Interviewer: A helix of the anti-sigma F factor antagonist presents a leucine that our starting nanobody meets through both packing and a backbone hydrogen bond.

The target sequence is: MKIKTEVQNNILVVRLDGEIDHHSSTLIKETVDQLYQKHRVRHILFDFKDVTFMDSSGIGMLMGRYRSTIIGGGKVMLVEVKPEVDKILQLSGIYKLMKLYKDETVAVANL

The starting nanobody is: QLQLVESGGGLVQAGGSLRLSCTASGRAYVMGWFRQGPGKEREFVARITWDFGLYYYADSVKGRFTISRDNAKNTLYLQMNSLKSEDTAVYYCAAGDDVLAIKPSEYLSWGKGTRVTVSS

In silico complex, binder last:
């Protein structure tokens, strides 16, 4: 799992490359929570373009970040989700909490 | 292991409604309902997560059944409307830690069940 991050105004952009499992979910959680607090951003955008697999630990990771953002009035946004991962996200019901956008440009335009 | 106690089962006419309850001895990441009809395997009905109430239904009950919970009381509910004879089964409450779980083997704790009989 490779994690690249950048801050765009009030958004923490998190670009994930690899598989989201129990181990990598912990790494993503720790990285995102530290940077979210450090930069005092409101929103989190997860770029799933290079995510090839996700299990239920990834659902828990996303729910935890959603909890953090709603306290500050922010959103969690998902972009570039591949069909295999989209099925997992649909099965979890998580799209009731956060939206999937085609790409980062569309997601930012809908803030 | 959580202790789970179902209640609310009974005899009801087709088209009727019934509300099942399940009281848990503690918190679970996910809770669900399964049912086992005569001569059938135990099958998934619905599940709901502790956090944010994310729910999922089996196709056979979607639109007729509503899963819900009261976290303060550690209680899971299943509101069953428009009941059919096919809904006749023993209904089991289950609890686990996999929020995507839909198979019985993915759940860690089970109640003893409550019987629902739908007559025509």
């Amino acid at each position: 799992m490779k994690i690249k991050t950048e801050v765009q105004n009030n958004i923490l952009v998190v670009r994930l490359d690899g598989e989201i499992d129990h181990h990598s979910s912990t790494l993503i959680k720790e990285t995102v929570d530290q940077l979210y607090q450090k930069h005092r951003v409101r929103h989190i955008l997860f770029d799933f373009k290079d995510v090839t697999f996700m299990d239920s630990s990834g659902i828990g990771m996303l729910m935890g970040r959603y909890r953090s953002t709603i306290i500050g009035g922010g959103k969690v946004m998902l972009v570039e989700v591949k069909p295999e991962v989209d099925k997992i996200l649909q099965l979890s019901g998580i799209y009731k909490l956060m939206k999937l956008y085609k790409d980062e440009t569309v997601a930012v335009a809908n803030l | 292991q959580l202790q789970l106690v179902e209640s609310g089962g009974g005899l009801v006419q087709a088209g009727g409604s019934l509300r099942l309850s399940c009281t848990a001895s503690g918190r679970a990441y996910v809770m669900g309902w399964f049912r086992q009809g005569p001569g059938k395997e135990r099958e998934f009905v619905a599940r709901i997560t502790w956090d944010f109430g994310l729910y999922y239904y089996a196709d056979s009950v979607k639109g007729r059944f509503t899963i819900s919970r009261d976290n303060a009381k550690n209680t899971l509910y299943l509101q069953m409307n428009s009941l059919k004879s096919e809904d006749t089964a023993v209904y089991y409450c289950a609890a686990g830690d996999d929020v995507l779980a839909i198979k019985p083997s993915e759940y860690l704790s089970w109640g003893k069940g409550t019987r629902v009989t739908v007559s025509s």

Designer: That is target Leu91, numbering sequentially along each chain rather than by an antibody scheme. None of these binders has been made or tested; structures and outcomes alike are computed.

Interviewer: I'm thinking about L100H for the binder. Worth it?

Designer: Probably not; predicted binding falls sharply. Binder Leu100 nestles against target Ser56, Ile59, Leu91 and Ser92, whereas histidine yields no reliable complex. A polar ring probably suits this largely greasy patch poorly.

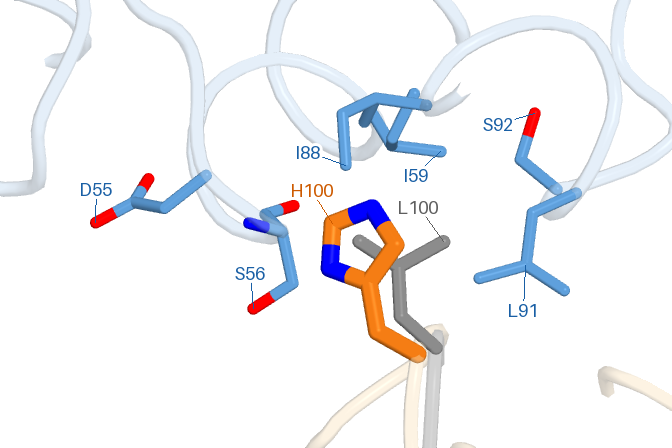
L100H overlaid on the earlier pose, with the old side chain gray, the new one orange, and target residues including Ile59 and Leu91 blue. In every panel, a dashed line is a polar contact in that particular model; the text counts only contacts that most of the models share.

Interviewer: Tell me what Y55Q+L100S does to affinity.

Designer: It greatly lowers predicted affinity. Binder Tyr55 hydrogen-bonds to target Lys96 and Leu100 supplies packing; with both replaced, the binder has no dependable placement. This round cannot separate their effects.

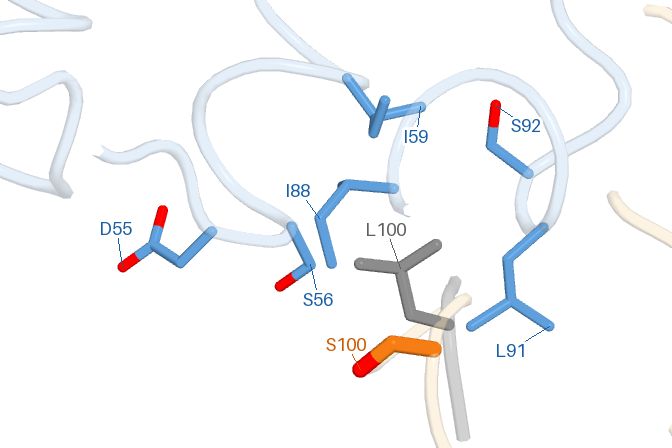
L100S overlaid on the earlier pose, beside target Ile59 and Leu91.

Interviewer: Does R47G compromise binding relative to the running best?

Designer: Yes, severely, in the prediction. Binder Arg47 hydrogen-bonds to the backbone of target Leu91. Glycine has no side chain to reach it, which may explain why no convincing complex emerges.

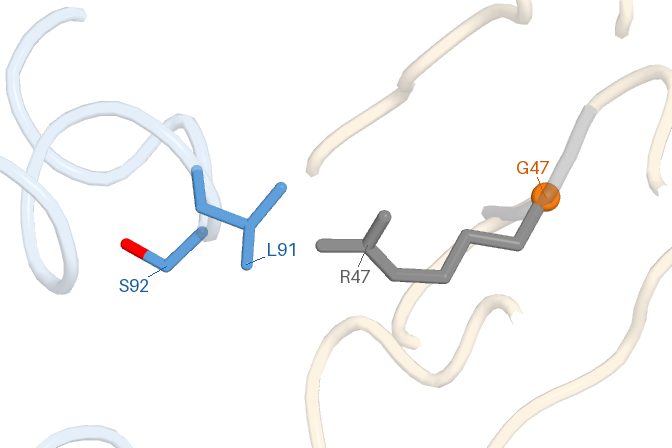
R47G overlaid on the earlier pose, beside target Leu91 and Ser92.

Interviewer: Is complex formation favoured or disfavoured by D51E+D98S?

Designer: Favoured, as modelled, and both mutations carry forward. Binder Glu51 keeps aspartate's salt bridge to target Arg67, while Ser98 only grazes target Ser56, where Asp98 made a hydrogen bond. The contacts don't explain the gain, and neither mutation can take sole credit.

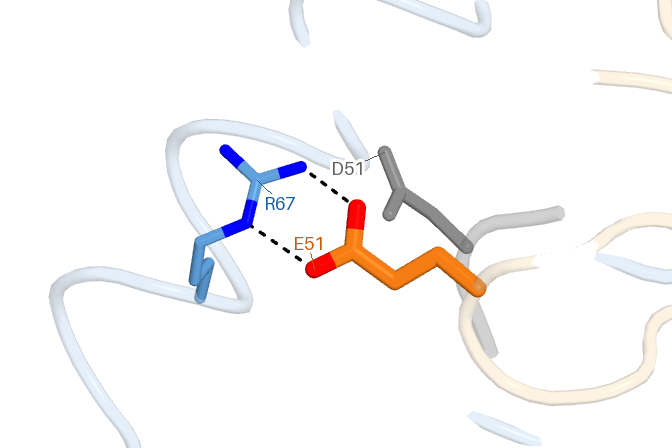
D51E beside target Arg67.

Interviewer: Should E51S+L100S be considered a gain-of-binding variant?

Designer: No, a large loss is predicted. It removes both the charge facing target Arg67 and the leucine lying against target Ile88 and Leu91, leaving the binding arrangement uncertain.

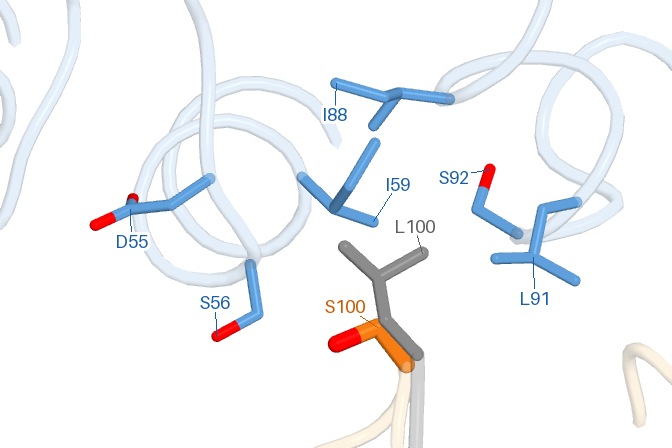
L100S overlaid on the earlier pose, near target Ile88 and Leu91.

Interviewer: Is F52W worth making?

Designer: Probably not; binding is expected to drop steeply. Binder Phe52 sits among target Met63, Tyr66, Arg67 and Leu97. Tryptophan gives no trustworthy fit, perhaps because its double ring is too bulky there.

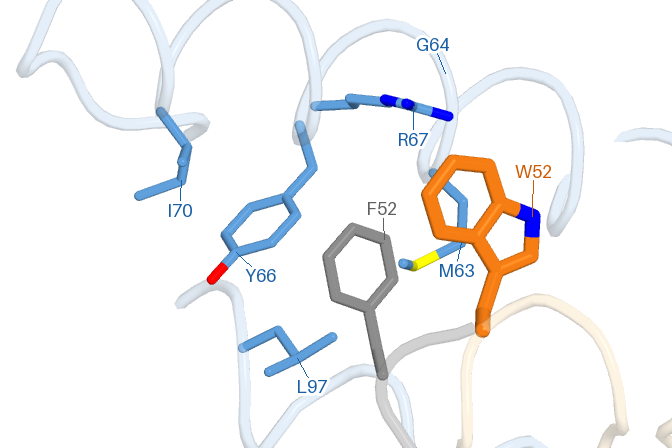
F52W among target Met63, Tyr66, Arg67 and Leu97.

Interviewer: What does Y56L do to affinity?

Designer: It lowers computed affinity substantially. Binder Tyr56 rests against target Leu91, but the leucine variant cannot be placed reliably. Hydrophobicity alone seems insufficient; the flat ring may matter.

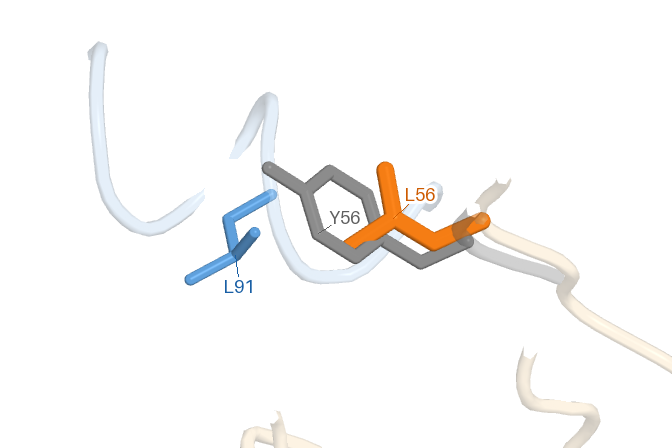
Y56L beside target Leu91.

Interviewer: Does L100S alone compromise binding?

Designer: Yes, predicted binding suffers badly. Leucine's packing against target Ser56, Ile88, Leu91 and Ser92 gives way to an unresolved interface. Serine is probably too small and polar, and this mutation alone could account for the losses in the earlier pairs containing it.

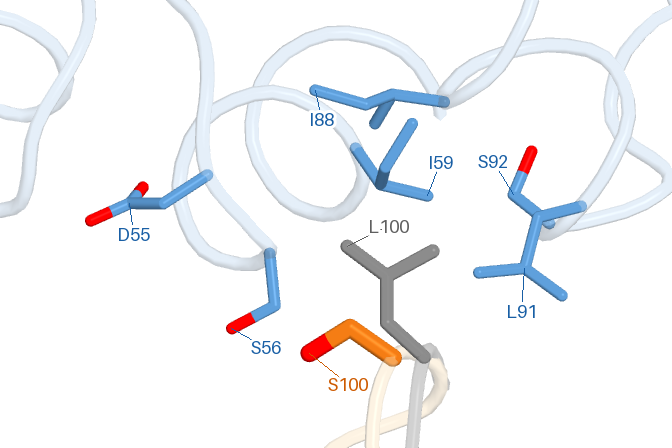
L100S overlaid on the earlier pose, among target Ser56, Ile88, Leu91 and Ser92.

Interviewer: Does Y55D favour or disfavour the complex?

Designer: Neither; predicted binding is about the same, so Tyr55 stays. In the running best it only brushes target Gly93 and Lys96, as does aspartate. The new negative charge gains no salt bridge despite the nearby lysine.

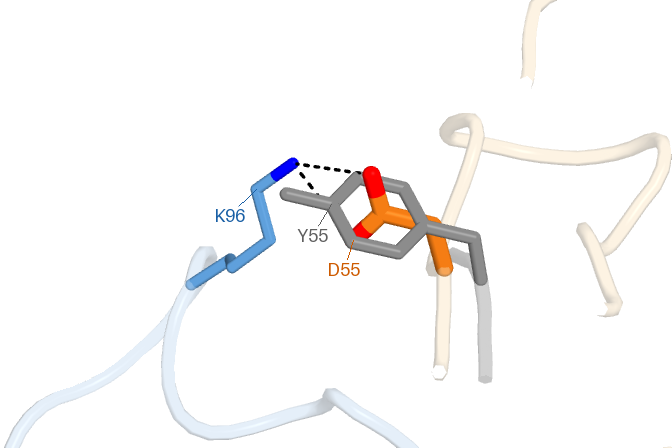
Y55D beside target Lys96.

Interviewer: Does S98N count as a gain of binding?

Designer: No, it loses binding in the prediction, so Ser98 stays. Serine and asparagine both make only glancing contact with target Ser56, which leaves the decline unexplained.

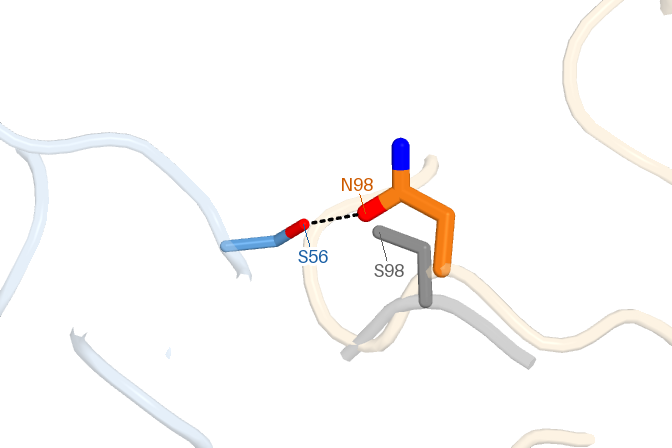
S98N beside target Ser56.

Interviewer: Would L54Y be worthwhile?

Designer: Probably not; a steep fall is predicted. Binder Leu54 tucks against target Met63, Gly93, Ile94 and Leu97. Tyrosine leaves no credible arrangement, suggesting that its larger ring and hydroxyl fit this nonpolar space poorly.

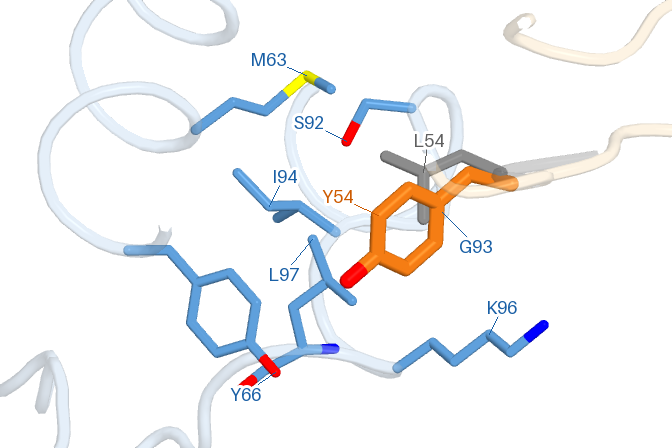
L54Y overlaid on the earlier pose, among target Met63, Ile94 and Leu97.

Interviewer: Tell me how L54K+L100S affects affinity.

Designer: Modelled affinity drops heavily, with no settled complex. Both leucines lose their hydrophobic character, and lysine would bring charge toward target Ile94 and Leu97. Since L100S is damaging alone, lysine's share is unknown.

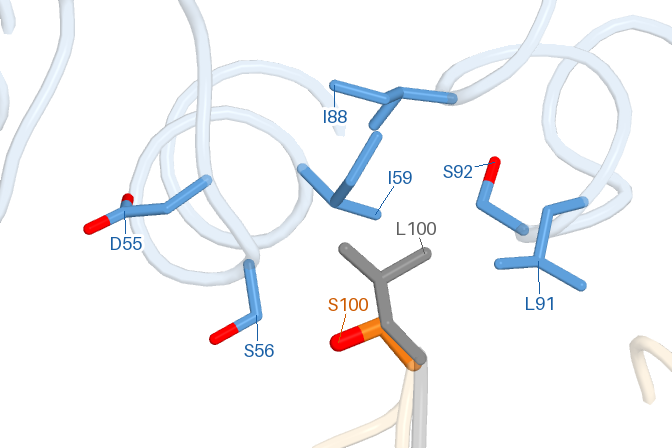
L100S overlaid on the earlier pose, near target Ile59 and Ile88.

Interviewer: Does R47Y compromise binding?

Designer: Yes, the predicted loss is large, and the binder's placement becomes uncertain. Tyrosine can donate a hydrogen bond, but its rigid, uncharged ring probably cannot reproduce arginine's approach to the backbone of target Leu91.

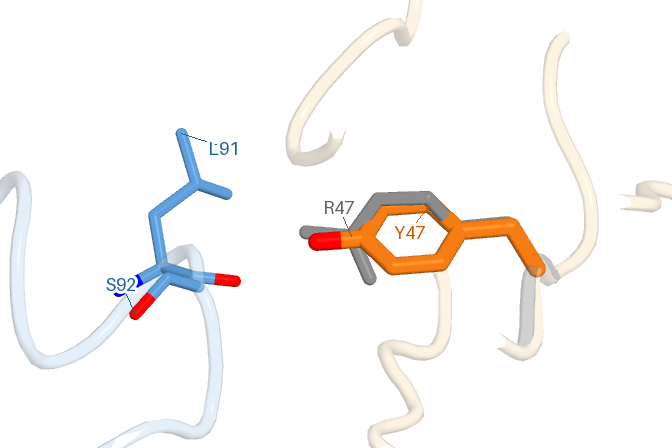
R47Y overlaid on the earlier pose, beside target Leu91 and Ser92.

Interviewer: Is complex formation favoured or disfavoured by F52M?

Designer: Strongly disfavoured, as computed. Methionine gives no reliable counterpart to phenylalanine's packing around target Met63 and Tyr66. Taken with tryptophan, this suggests the site needs both an aromatic ring and a particular size.

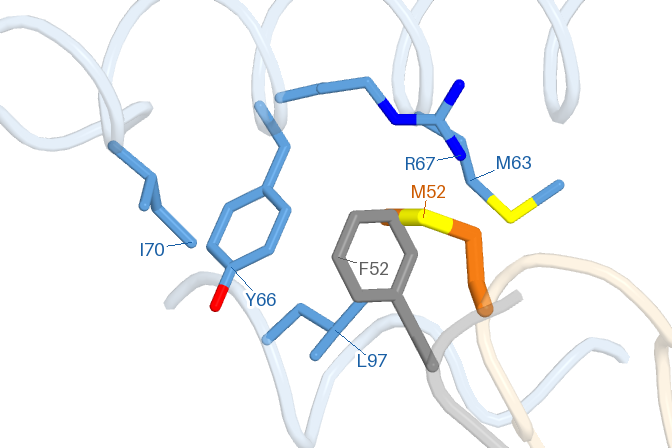
F52M among target Met63, Tyr66, Arg67 and Leu97.

Interviewer: Is L54H+I102P a gain-of-binding variant?

Designer: No, it is predicted to bind far more weakly, without a clear docking arrangement. Histidine puts polarity where binder Leu54 meets target Met63 and Ile94. Binder Ile102 only skims target Leu91, but proline could distort its loop. Either mutation might be responsible.

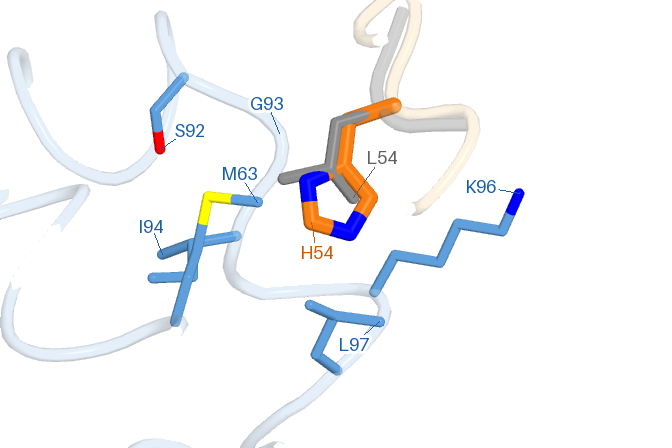
L54H overlaid on the earlier pose, among target Met63, Ile94 and Leu97.

Interviewer: How about E51D+L100S? Worth it?

Designer: Probably not; expected binding falls sharply, and the interface is unresolved. Aspartate pairs with target Arg67 in the starting design, so losing Leu100's packing is the likelier cause.

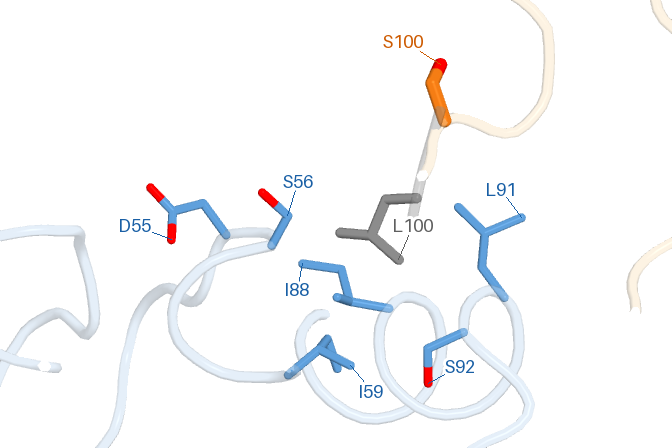
L100S overlaid on the earlier pose, near target Leu91 and Ser92.

Interviewer: What does V99Y do to affinity?

Designer: It raises predicted affinity greatly and carries forward. Binder Val99 leans on target Ile59; tyrosine keeps that contact, extends to Gly60 and Met63, and adds a backbone hydrogen bond with Ser56. Glycine's lack of a side chain plausibly leaves room for a ring to lie against the helix.

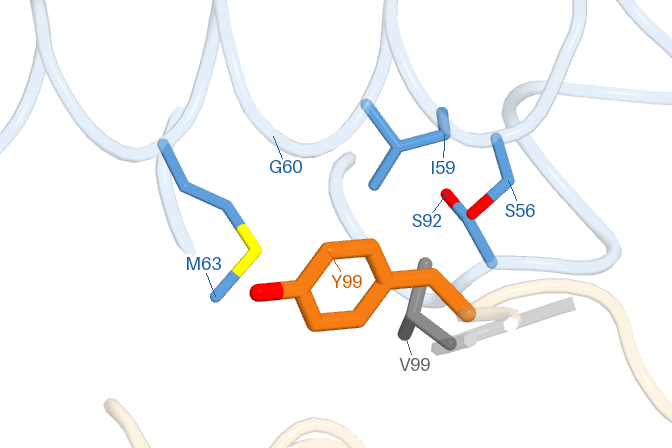
V99Y beside target Ser56, Ile59, Gly60 and Met63.

Interviewer: Does L100G compromise binding relative to this running best?

Designer: Yes, drastically, in the prediction. Binder Leu100 now contacts target Asp55, Ser56, Ile59, Ile88, Leu91 and Ser92. Glycine yields no dependable complex, presumably because it leaves that space empty and loosens the loop.

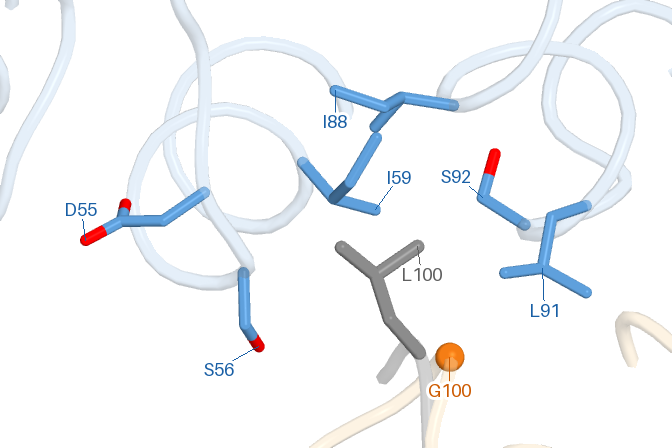
L100G overlaid on the earlier pose, among target Ile59, Ile88 and Leu91.

Interviewer: Does R47K favour or disfavour the complex?

Designer: It is predicted to favour it, and is kept. Lysine preserves the hydrogen bond to target Leu91's backbone and also lies against that residue. Elsewhere, binder Phe52 and Gly53 gain backbone hydrogen bonds with target Lys96, and binder Tyr56 reaches target Gln90. The slimmer charged tip may let the surfaces settle closer.

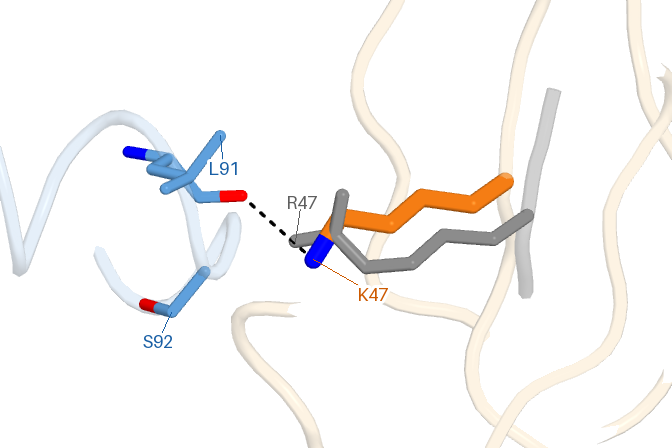
R47K beside target Leu91 and Ser92.

Interviewer: Which design ranks best overall?

Designer: The one carrying R47K+D51E+D98S+V99Y. Its predicted binding is far better than the start's, and its interface is modelled with confidence.

Its sequence is: QLQLVESGGGLVQAGGSLRLSCTASGRAYVMGWFRQGPGKEREFVAKITWEFGLYYYADSVKGRFTISRDNAKNTLYLQMNSLKSEDTAVYYCAAGDSYLAIKPSEYLSWGKGTRVTVSS

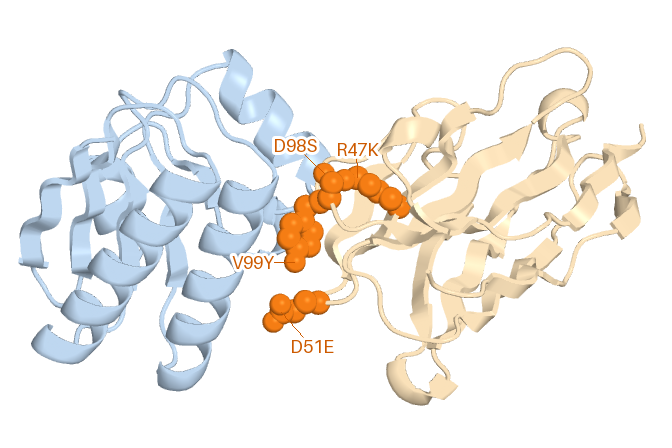
The whole final complex, with the target pale blue, the binder pale orange, and side chains differing from the start as orange spheres.

Interviewer: What does this target want from a binder?

Designer: The predictions favour closely fitted hydrophobic side chains against its helices. Binder Phe52 and Leu54 cover the surface around target Met63 and Leu97, binder Tyr99 spreads across target Ile59, Gly60 and Met63, and binder Tyr56 and Leu100 flank target Leu91.

Around that core, they favour a flexible, positively charged donor at binder position 47, preferably lysine, for target Leu91's backbone. Binder Glu51 pairs with target Arg67, though its advantage appears only in combination with Ser98. Position 55 accepts tyrosine or aspartate.

They argue against small or polar residues at binder position 100, tryptophan or methionine at 52, tyrosine at 54, leucine at 56, glycine or tyrosine at 47, and asparagine at 98. Extra bulk pays at 99, where there appears to be more surface to cover, but costs at 52 and 54, where the existing side chains already seem to fit.